The target was a bacterial 3-aminobutyryl-CoA ammonia lyase: MTEAFLRVRVGSEDAHYGTIAAGAFVMQLFGDLATEITVRRDGDEGLLRAYESVEFLAPVRPGDFLECRARMIREGKTSRTFAAEAWKVVTTRQDLGESAADVLEEPVLVARAVGTTVVQAHLQRKTGAGAGSDRASS

The starting binder was this nanobody, numbered sequentially along its chain: QVQLVESGGGLVRTGGSLRLSCAASGSGIDISAAKWYRQAPGLQREWIATIFAVFQDYYASSVEGRFTGSRENEETVYLYLNNLEPEDTAVYYCEVTILGELRDYWGQGTQVTVSS

Here is the predicted structure of the unmutated complex.
Amino acid sequence: MTEAFLRVRVGSEDAHYGTIAAGAFVMQLFGDLATEITVRRDGDEGLLRAYESVEFLAPVRPGDFLECRARMIREGKTSRTFAAEAWKVVTTRQDLGESAADVLEEPVLVARAVGTTVVQAHLQRKTGAGAGSDRASS
Amino acid sequence: QVQLVESGGGLVRTGGSLRLSCAASGSGIDISAAKWYRQAPGLQREWIATIFAVFQDYYASSVEGRFTGSRENEETVYLYLNNLEPEDTAVYYCEVTILGELRDYWGQGTQVTVSS
């Protein structure tokens, strides 16, 4: 239902000597998706409280393309739990040349996580169905 | 917990078509990706397609243009096999990634046999 996605080319500014801190970058992407979810649900950016789980399953390098998805999977009065994942779909081929790259035949799951954002009740602005009251169509 | 069942295989003649099904049952199922593989006797397992919930689908070159996948709903993915040839004979497997789960799920496979 409430979900968000993005596609990004991995930038080089996070790399040292041709490597990247894949974990930090991917966590930034998941944070952006979580924010969009609470904006869509509540009209508020929320505050990321915690991750229940995070897995980093494959390396990510500058020039790779990632497709990321997140969806709200549980909600309480103020909590919004989301699940997120990132898939690599284009990989660099610096072994074949400085500018070489391939579209992966088989996309690779590079990370997944489950986390929770909090939106305090007084900040919730009723931006979606199931926010606790009537629908706009009355 | 989650149970995954592939079905829809069978015996068909060259040029025939089949629809394979990959269905997950359980609480809160949201298949984010279904990876299709096949394995012929004596050969290694071959990836043939990845069907995403929200991204474009990907196909191995050996099947592109002949096989097409679709996600029917959150719990079920189809793979349509068209213009089948004897070399497509294999056991077909579906491995699913379910959003929010920490592991992937796979089934027992469904046999496809293509006769001359």

All structures and effects here were computed, and none was measured by experiment.

## Position 102

Let's talk about phenylalanine in place of Leu102, in the binder's CDR3. It was predicted to help binding greatly, and became the reference. Leucine had touched the target's Ser53 and made a backbone hydrogen bond to Arg112. The ring lost that bond but spread across the target's Ser53, Val54, Glu55, Arg112, Ala113 and Val114, probably covering these strands more fully.

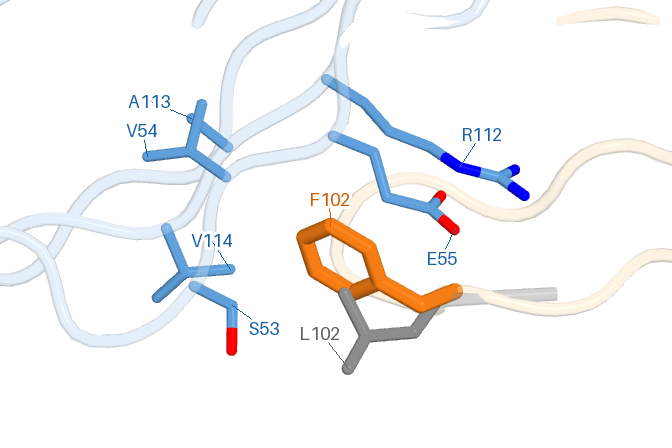
Phenylalanine (orange) in place of Leu102 (gray), with target residues 53–55 and 112–114 (blue). Each close-up shows one of several predicted models, with close polar atoms joined by dashes; the text follows the consensus of the predictions, so the two can differ.

## Position 31

Versus the reference, tyrosine in place of Ile31 in CDR1 was predicted to bind far worse. Both side chains only grazed the target's Arg69, and hydrogen bonds were even gained elsewhere, so the contacts left this loss unexplained.

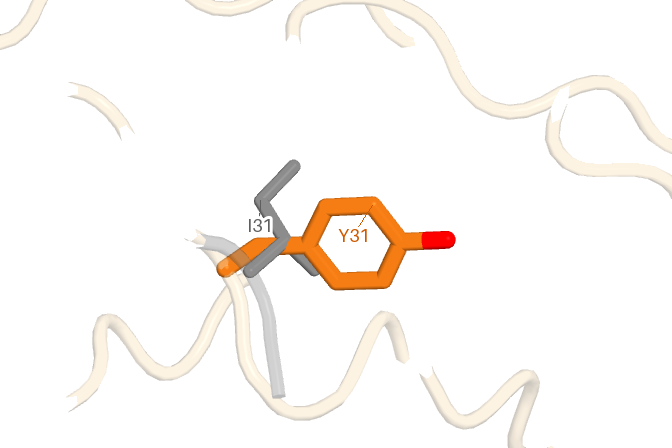
Tyrosine in place of Ile31, with no target residue near enough to draw.

## Position 55

According to the prediction, tyrosine in place of Phe55 in CDR2 made the binder much worse at holding the target. Phenylalanine had rested on the target's Glu67, Cys68 and Arg69, whereas the mutant could not be placed reliably. Perhaps the site had no room for an added hydroxyl.

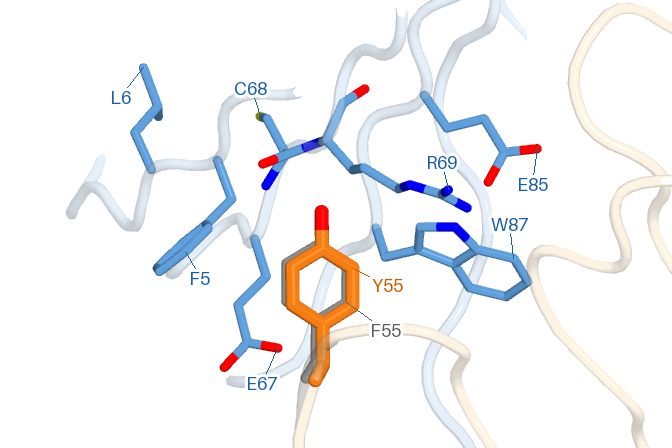
Tyrosine in place of Phe55, near the target's Phe5, Glu67, Cys68, Arg69 and Trp87.

## Position 58

Arginine in place of Tyr58, also in CDR2, yielded a tighter predicted binder and was carried forward. Tyrosine had lain against the target's Val89 and Pro107. Arginine kept the proline contact and hydrogen-bonded to the backbone of the target's Leu104, plausibly anchoring it to that loop.

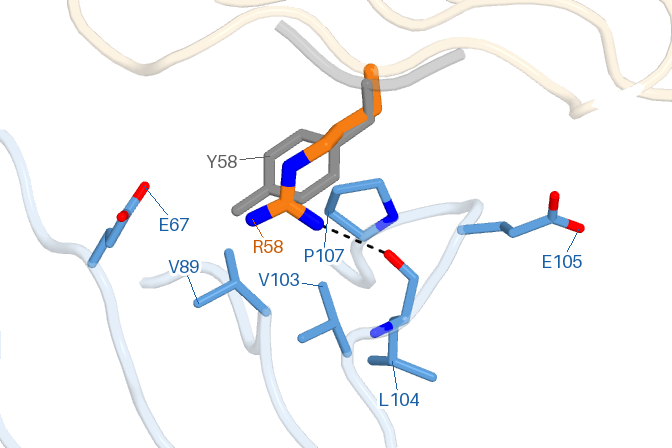
Arginine in place of Tyr58, near the target's Val89, Leu104 and Pro107.

## Position 99

With aspartate in place of Leu99 in CDR3, computed binding strength seemed far lower than for the reference. Leucine had nestled against the target's Arg71, Ala83 and Glu85, but the mutant had no trustworthy binding position. An acid near Glu85 may have been costly, at least while the binder's Asp30 already engaged the neighboring arginines.

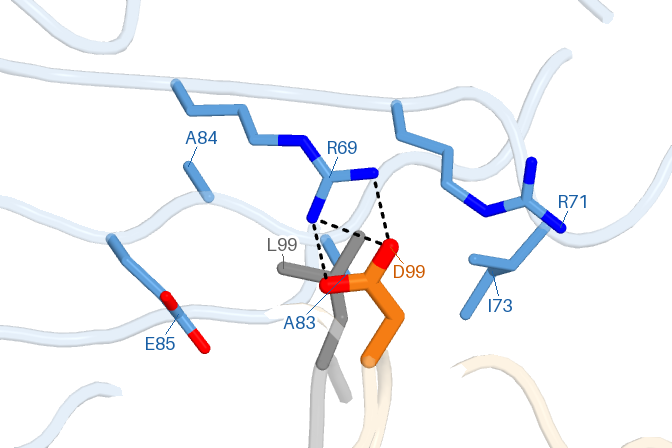
Aspartate in place of Leu99, near the target's Arg69, Arg71, Ala83 and Glu85.

## Position 97

Valine in place of Thr97 in CDR3 favored complex formation in the model, giving a new reference. Both residues leaned on the target's Trp87, though the binder's Lys35 now lost contact with that ring. Trading a hydroxyl for a methyl presumably suited the aromatic surface.

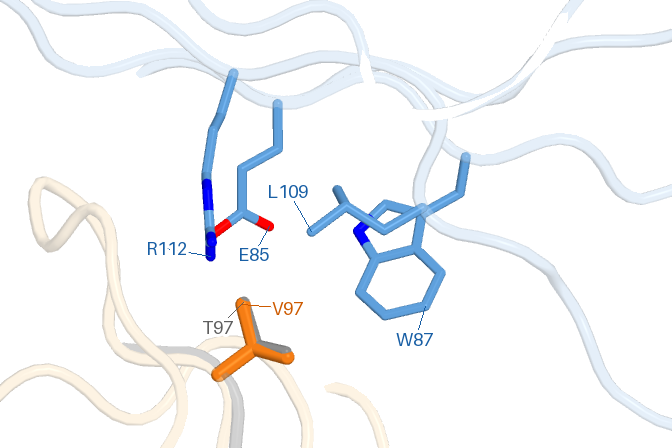
Valine in place of Thr97, near the target's Trp87 and Leu109.

## Position 103

Now consider glutamate in place of Arg103 in CDR3. It left predicted binding about the same and was not kept. Either residue merely brushed the target's Arg112, probably too lightly for a charge reversal to matter.

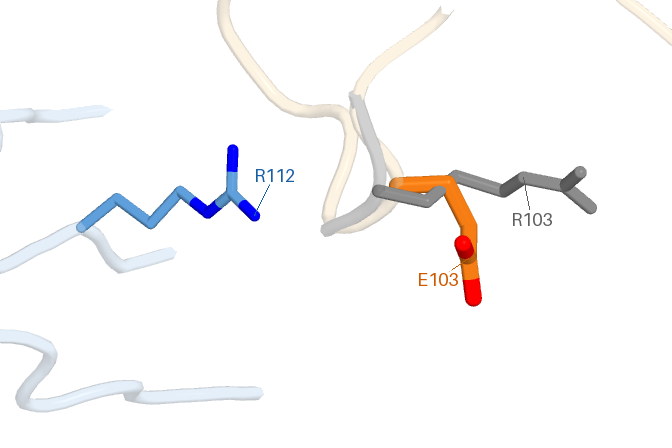
Glutamate in place of Arg103, beside the target's Arg112.

## Position 30

Against the reference, threonine in place of Asp30 in CDR1 was expected to bind about equally well, so aspartate stayed. Its salt bridges to the target's Arg69 and Arg71 gave way to a hydrogen bond with Arg71. Possibly in compensation, the binder's Ser32 and Leu99 reached Arg69, and the binder's own Arg71 no longer sat near those two positive charges.

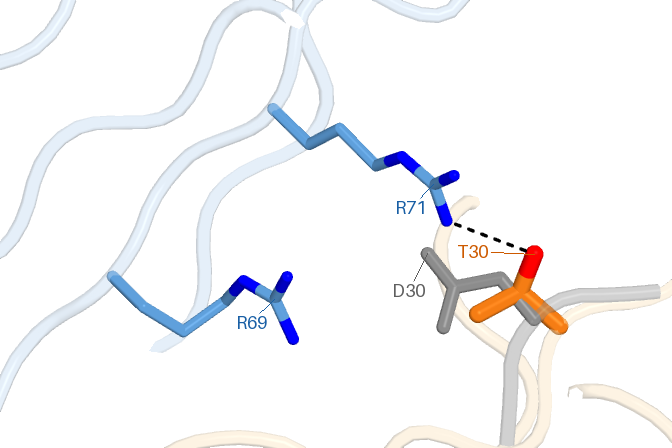
Threonine in place of Asp30, with the target's Arg69 and Arg71.

## Positions 30, 99 and 100

The next mutant combined tyrosine in place of Asp30, aspartate in place of Leu99 and alanine in place of Gly100. By the prediction, it held the target better, and all three were carried forward.

Tyr30 lay against the target's Arg71 and hydrogen-bonded to Glu3. Asp99 took over the salt bridges to Arg69 and Arg71, despite the target's Glu85 nearby, while Ala100 made only glancing contact. The binder's Phe102 regained its backbone bond and Val97 reached the target's Leu109, though Lys35 lost its salt bridge to the target's Glu106.

Aspartate at 99 had fared badly alone, so the arginine pair may accommodate one acid better than two. No single substitution could be given the credit.

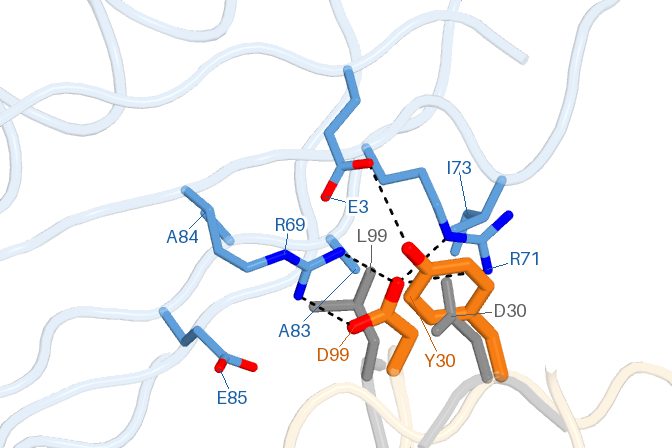
Aspartate in place of Leu99 and tyrosine in place of Asp30, near the target's Glu3, Arg69, Arg71 and Glu85.

## Position 54

Isoleucine in place of the binder's Val54, in CDR2, yielded a predicted binder roughly equivalent to the reference and was set aside. It kept valine's contact with the target's Arg69 and added Glu3 and Phe5, but the extra surface apparently contributed little.

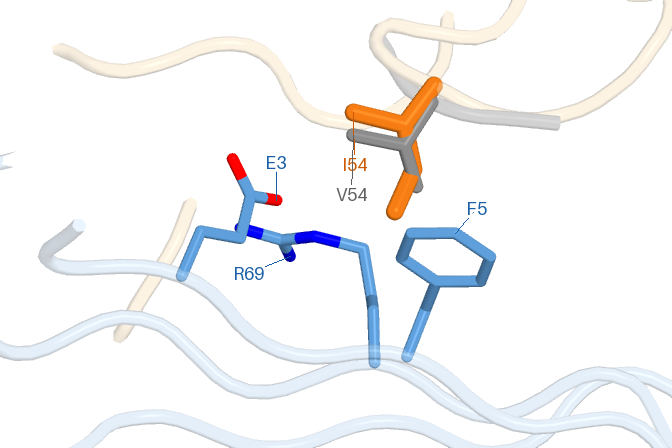
Isoleucine in place of the binder's Val54, with the target's Glu3, Phe5 and Arg69.

## Position 99 again

With leucine in place of Asp99, modelled binding strength seemed level with the reference, which stood. Leucine exchanged the salt bridges for packing on the target's Arg69, Arg71, Ala83 and Glu85, while the binder's Glu74 paired with the target's Arg71. Asp99 was therefore not needed for the three-way gain.

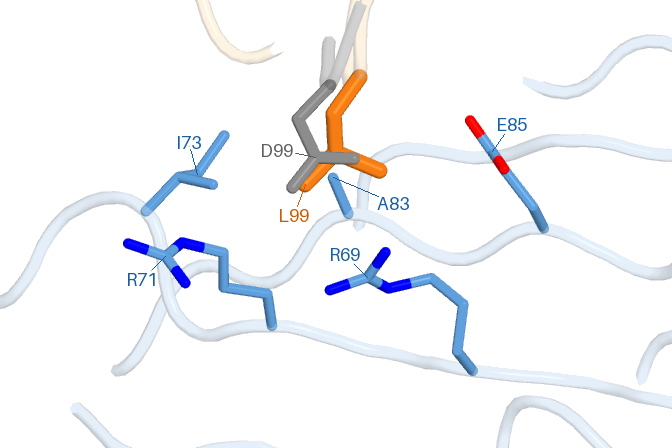
Leucine in place of Asp99, near the target's Arg69, Arg71, Ala83 and Glu85.

## Positions 55, 59 and 100

Aspartate in place of Phe55, glutamate in place of Tyr59 and proline in place of Ala100 were together predicted to disfavor complex formation strongly. Phe55's packing, which by now included the target's Trp87, gave way to an acid touching the target's Phe5 and lying near the like-charged Glu67. Glu59 remained peripheral, Pro100 met the target's Ile73, and Asp99 lost its bridge to Arg69. The missing ring was a plausible cause, though not an isolated one.

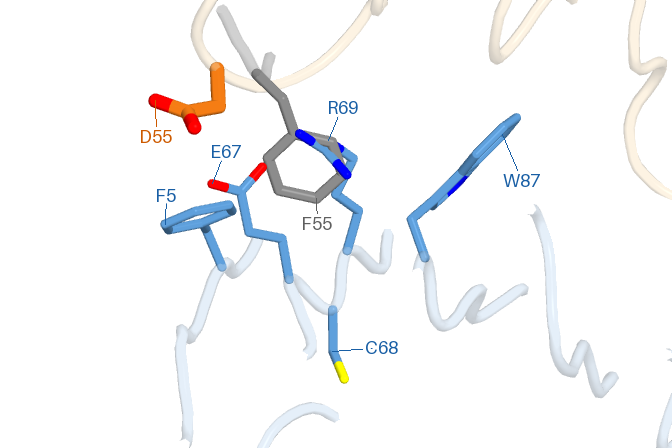
Aspartate in place of Phe55, near the target's Phe5, Glu67, Arg69 and Trp87.

## Positions 30, 32 and 55

Let's turn to leucine in place of Tyr30, tryptophan in place of Ser32 and leucine in place of Phe55. The combination hurt predicted binding badly, and no dependable complex emerged. It removed the side chains that had hydrogen-bonded to the target's Glu3 and Glu85, along with the ring at 55, so any of the three might have been responsible.

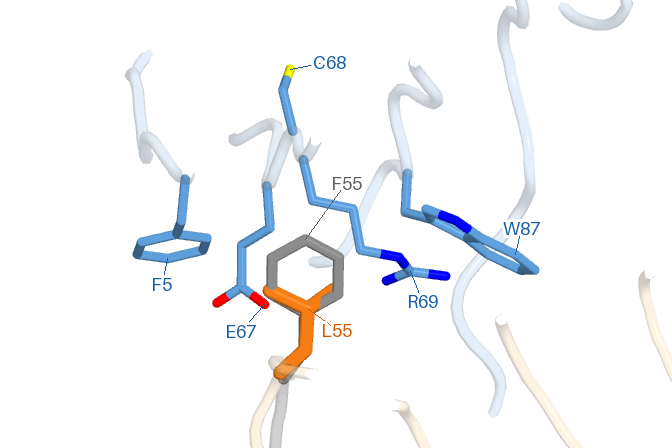
Leucine in place of Phe55, near the target's Glu67, Cys68, Arg69 and Trp87.

## Positions 30, 33 and 99

Versus the reference, a mutant with glutamine in place of Tyr30, isoleucine in place of Ala33 and tyrosine in place of Asp99 was computed to bind far worse. Its position on the target was uncertain. Larger side chains might have crowded the target's Trp87, where Ala33 had rested, or the arginines that Asp99 had bridged.

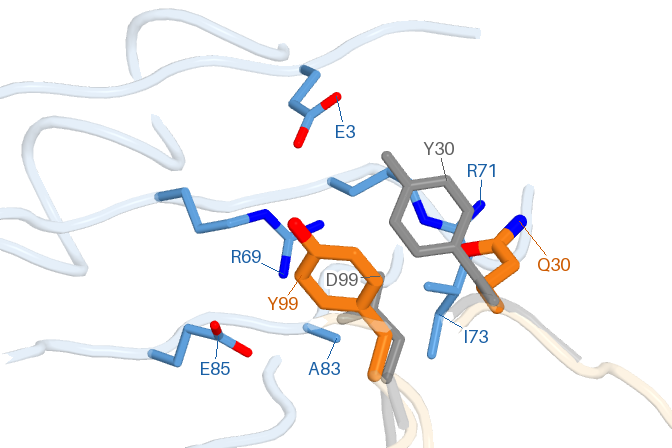
Tyrosine in place of Asp99 and glutamine in place of Tyr30, laid onto the earlier design's pose near the target's Glu3, Arg69 and Arg71.

## Position 104

According to the model, histidine in place of Asp104 in CDR3 made the binder far worse at holding the target. Aspartate had formed a salt bridge with the target's Arg112, while histidine found no lasting partner. Unlike neighboring position 103, this one appeared to depend on its charge.

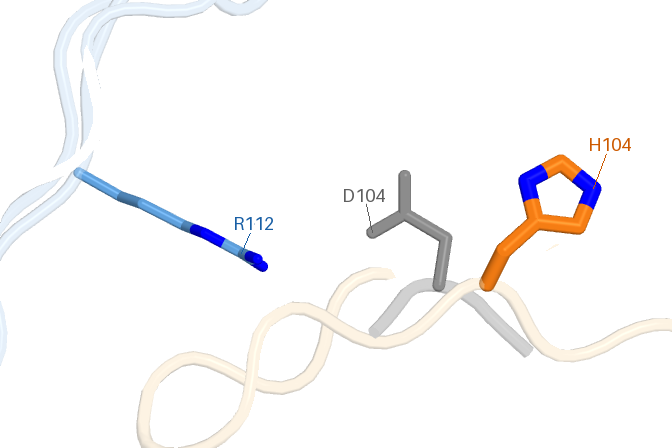
Histidine in place of Asp104, with the target's Arg112.

## Positions 52, 55 and 102

Tryptophan in place of Phe52, glutamine in place of Phe55 and valine in place of Phe102 yielded a much looser predicted binder. Trp52 preserved the contacts with the target's Trp87 and Pro107. Gln55 traded the ring's packing for a hydrogen bond to the target's Glu67 and contact with Phe5, and Val102 retained only the backbone bond to Arg112. Losing two aromatic patches probably mattered, though their shares could not be separated.

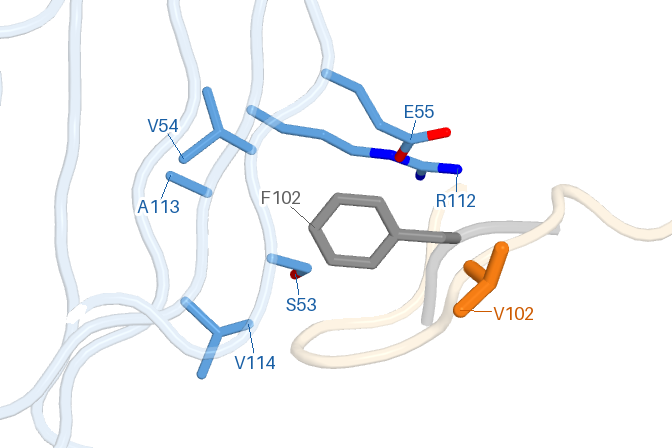
Valine in place of Phe102, with target residues 53–55 and 112–114.

## Position 58 again

With lysine in place of Arg58, predicted binding strength seemed lower than for the reference. Lysine still touched the target's Pro107 but missed Val89 and the hydrogen bond to Leu104's backbone. Positive charge alone apparently could not replace arginine's reach and broad hydrogen-bonding tip.

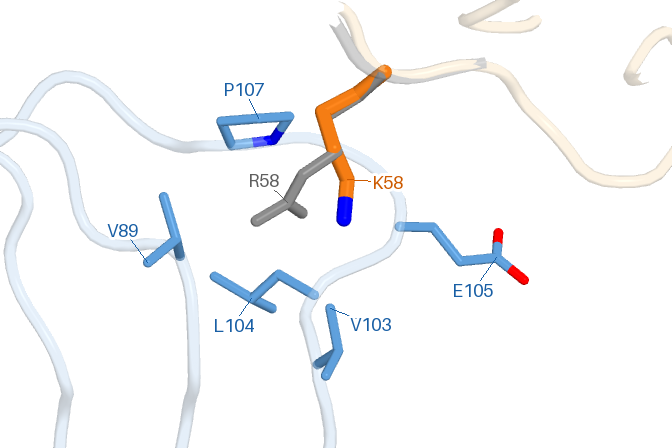
Lysine in place of Arg58, near the target's Val89, Leu104 and Pro107.

## Another residue at position 99

Glutamine in place of Asp99 was expected to disfavor complex formation strongly. It hydrogen-bonded to the target's Arg71 and touched Ile73 and Ala83, but both salt bridges vanished, as did Phe102's backbone bond. Since uncharged leucine had been tolerated, glutamine perhaps offered neither aspartate's charge pairing nor leucine's nonpolar fit.

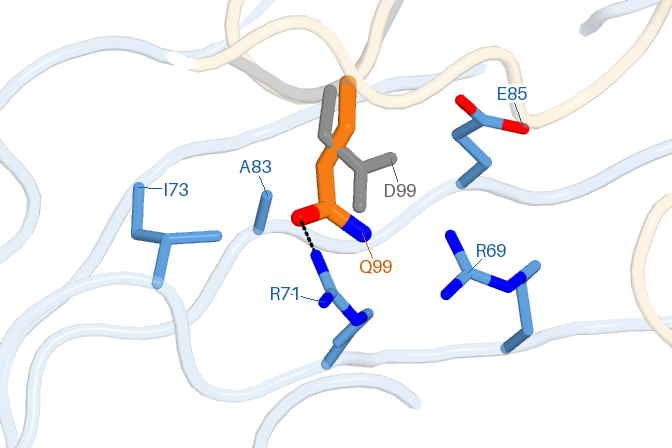
Glutamine in place of Asp99, near the target's Arg71, Ile73 and Ala83.

## What this target wants

The best design carried Tyr30, Arg58, Val97, Asp99, Ala100 and Phe102, and was predicted to bind far better than the start, with a confidently modelled interface: QVQLVESGGGLVRTGGSLRLSCAASGSGIYISAAKWYRQAPGLQREWIATIFAVFQDRYASSVEGRFTGSRENEETVYLYLNNLEPEDTAVYYCEVVIDAEFRDYWGQGTQVTVSS

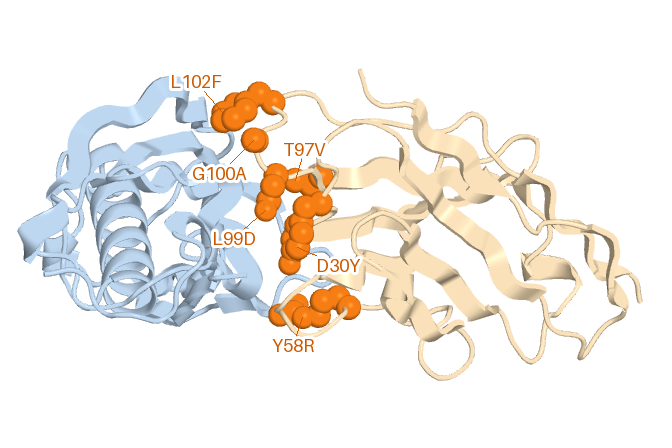
The final complex, with the target pale blue, the binder pale orange and side chains that differ from the start as orange spheres.

The predictions favored phenylalanine at binder position 102, across the target's strands at 53–55 and 112–114, and at 55, against Glu67 through Arg69. They favored nonpolar company for the target's Trp87, from the binder's Val97 alongside Ala33 and Phe52. Arginine suited position 58, reaching the backbone of the target's Leu104, and aspartate suited 104, opposite the target's Arg112.

Around the target's Arg69 and Arg71, the predictions accepted aspartate or leucine at 99 once Tyr30 and Ala100 were present. They argued against acids at both 30 and 99, glutamine at 99, lysine at 58, histidine at 104 and tyrosine at 31, and every mutant that replaced Phe55 fared far worse.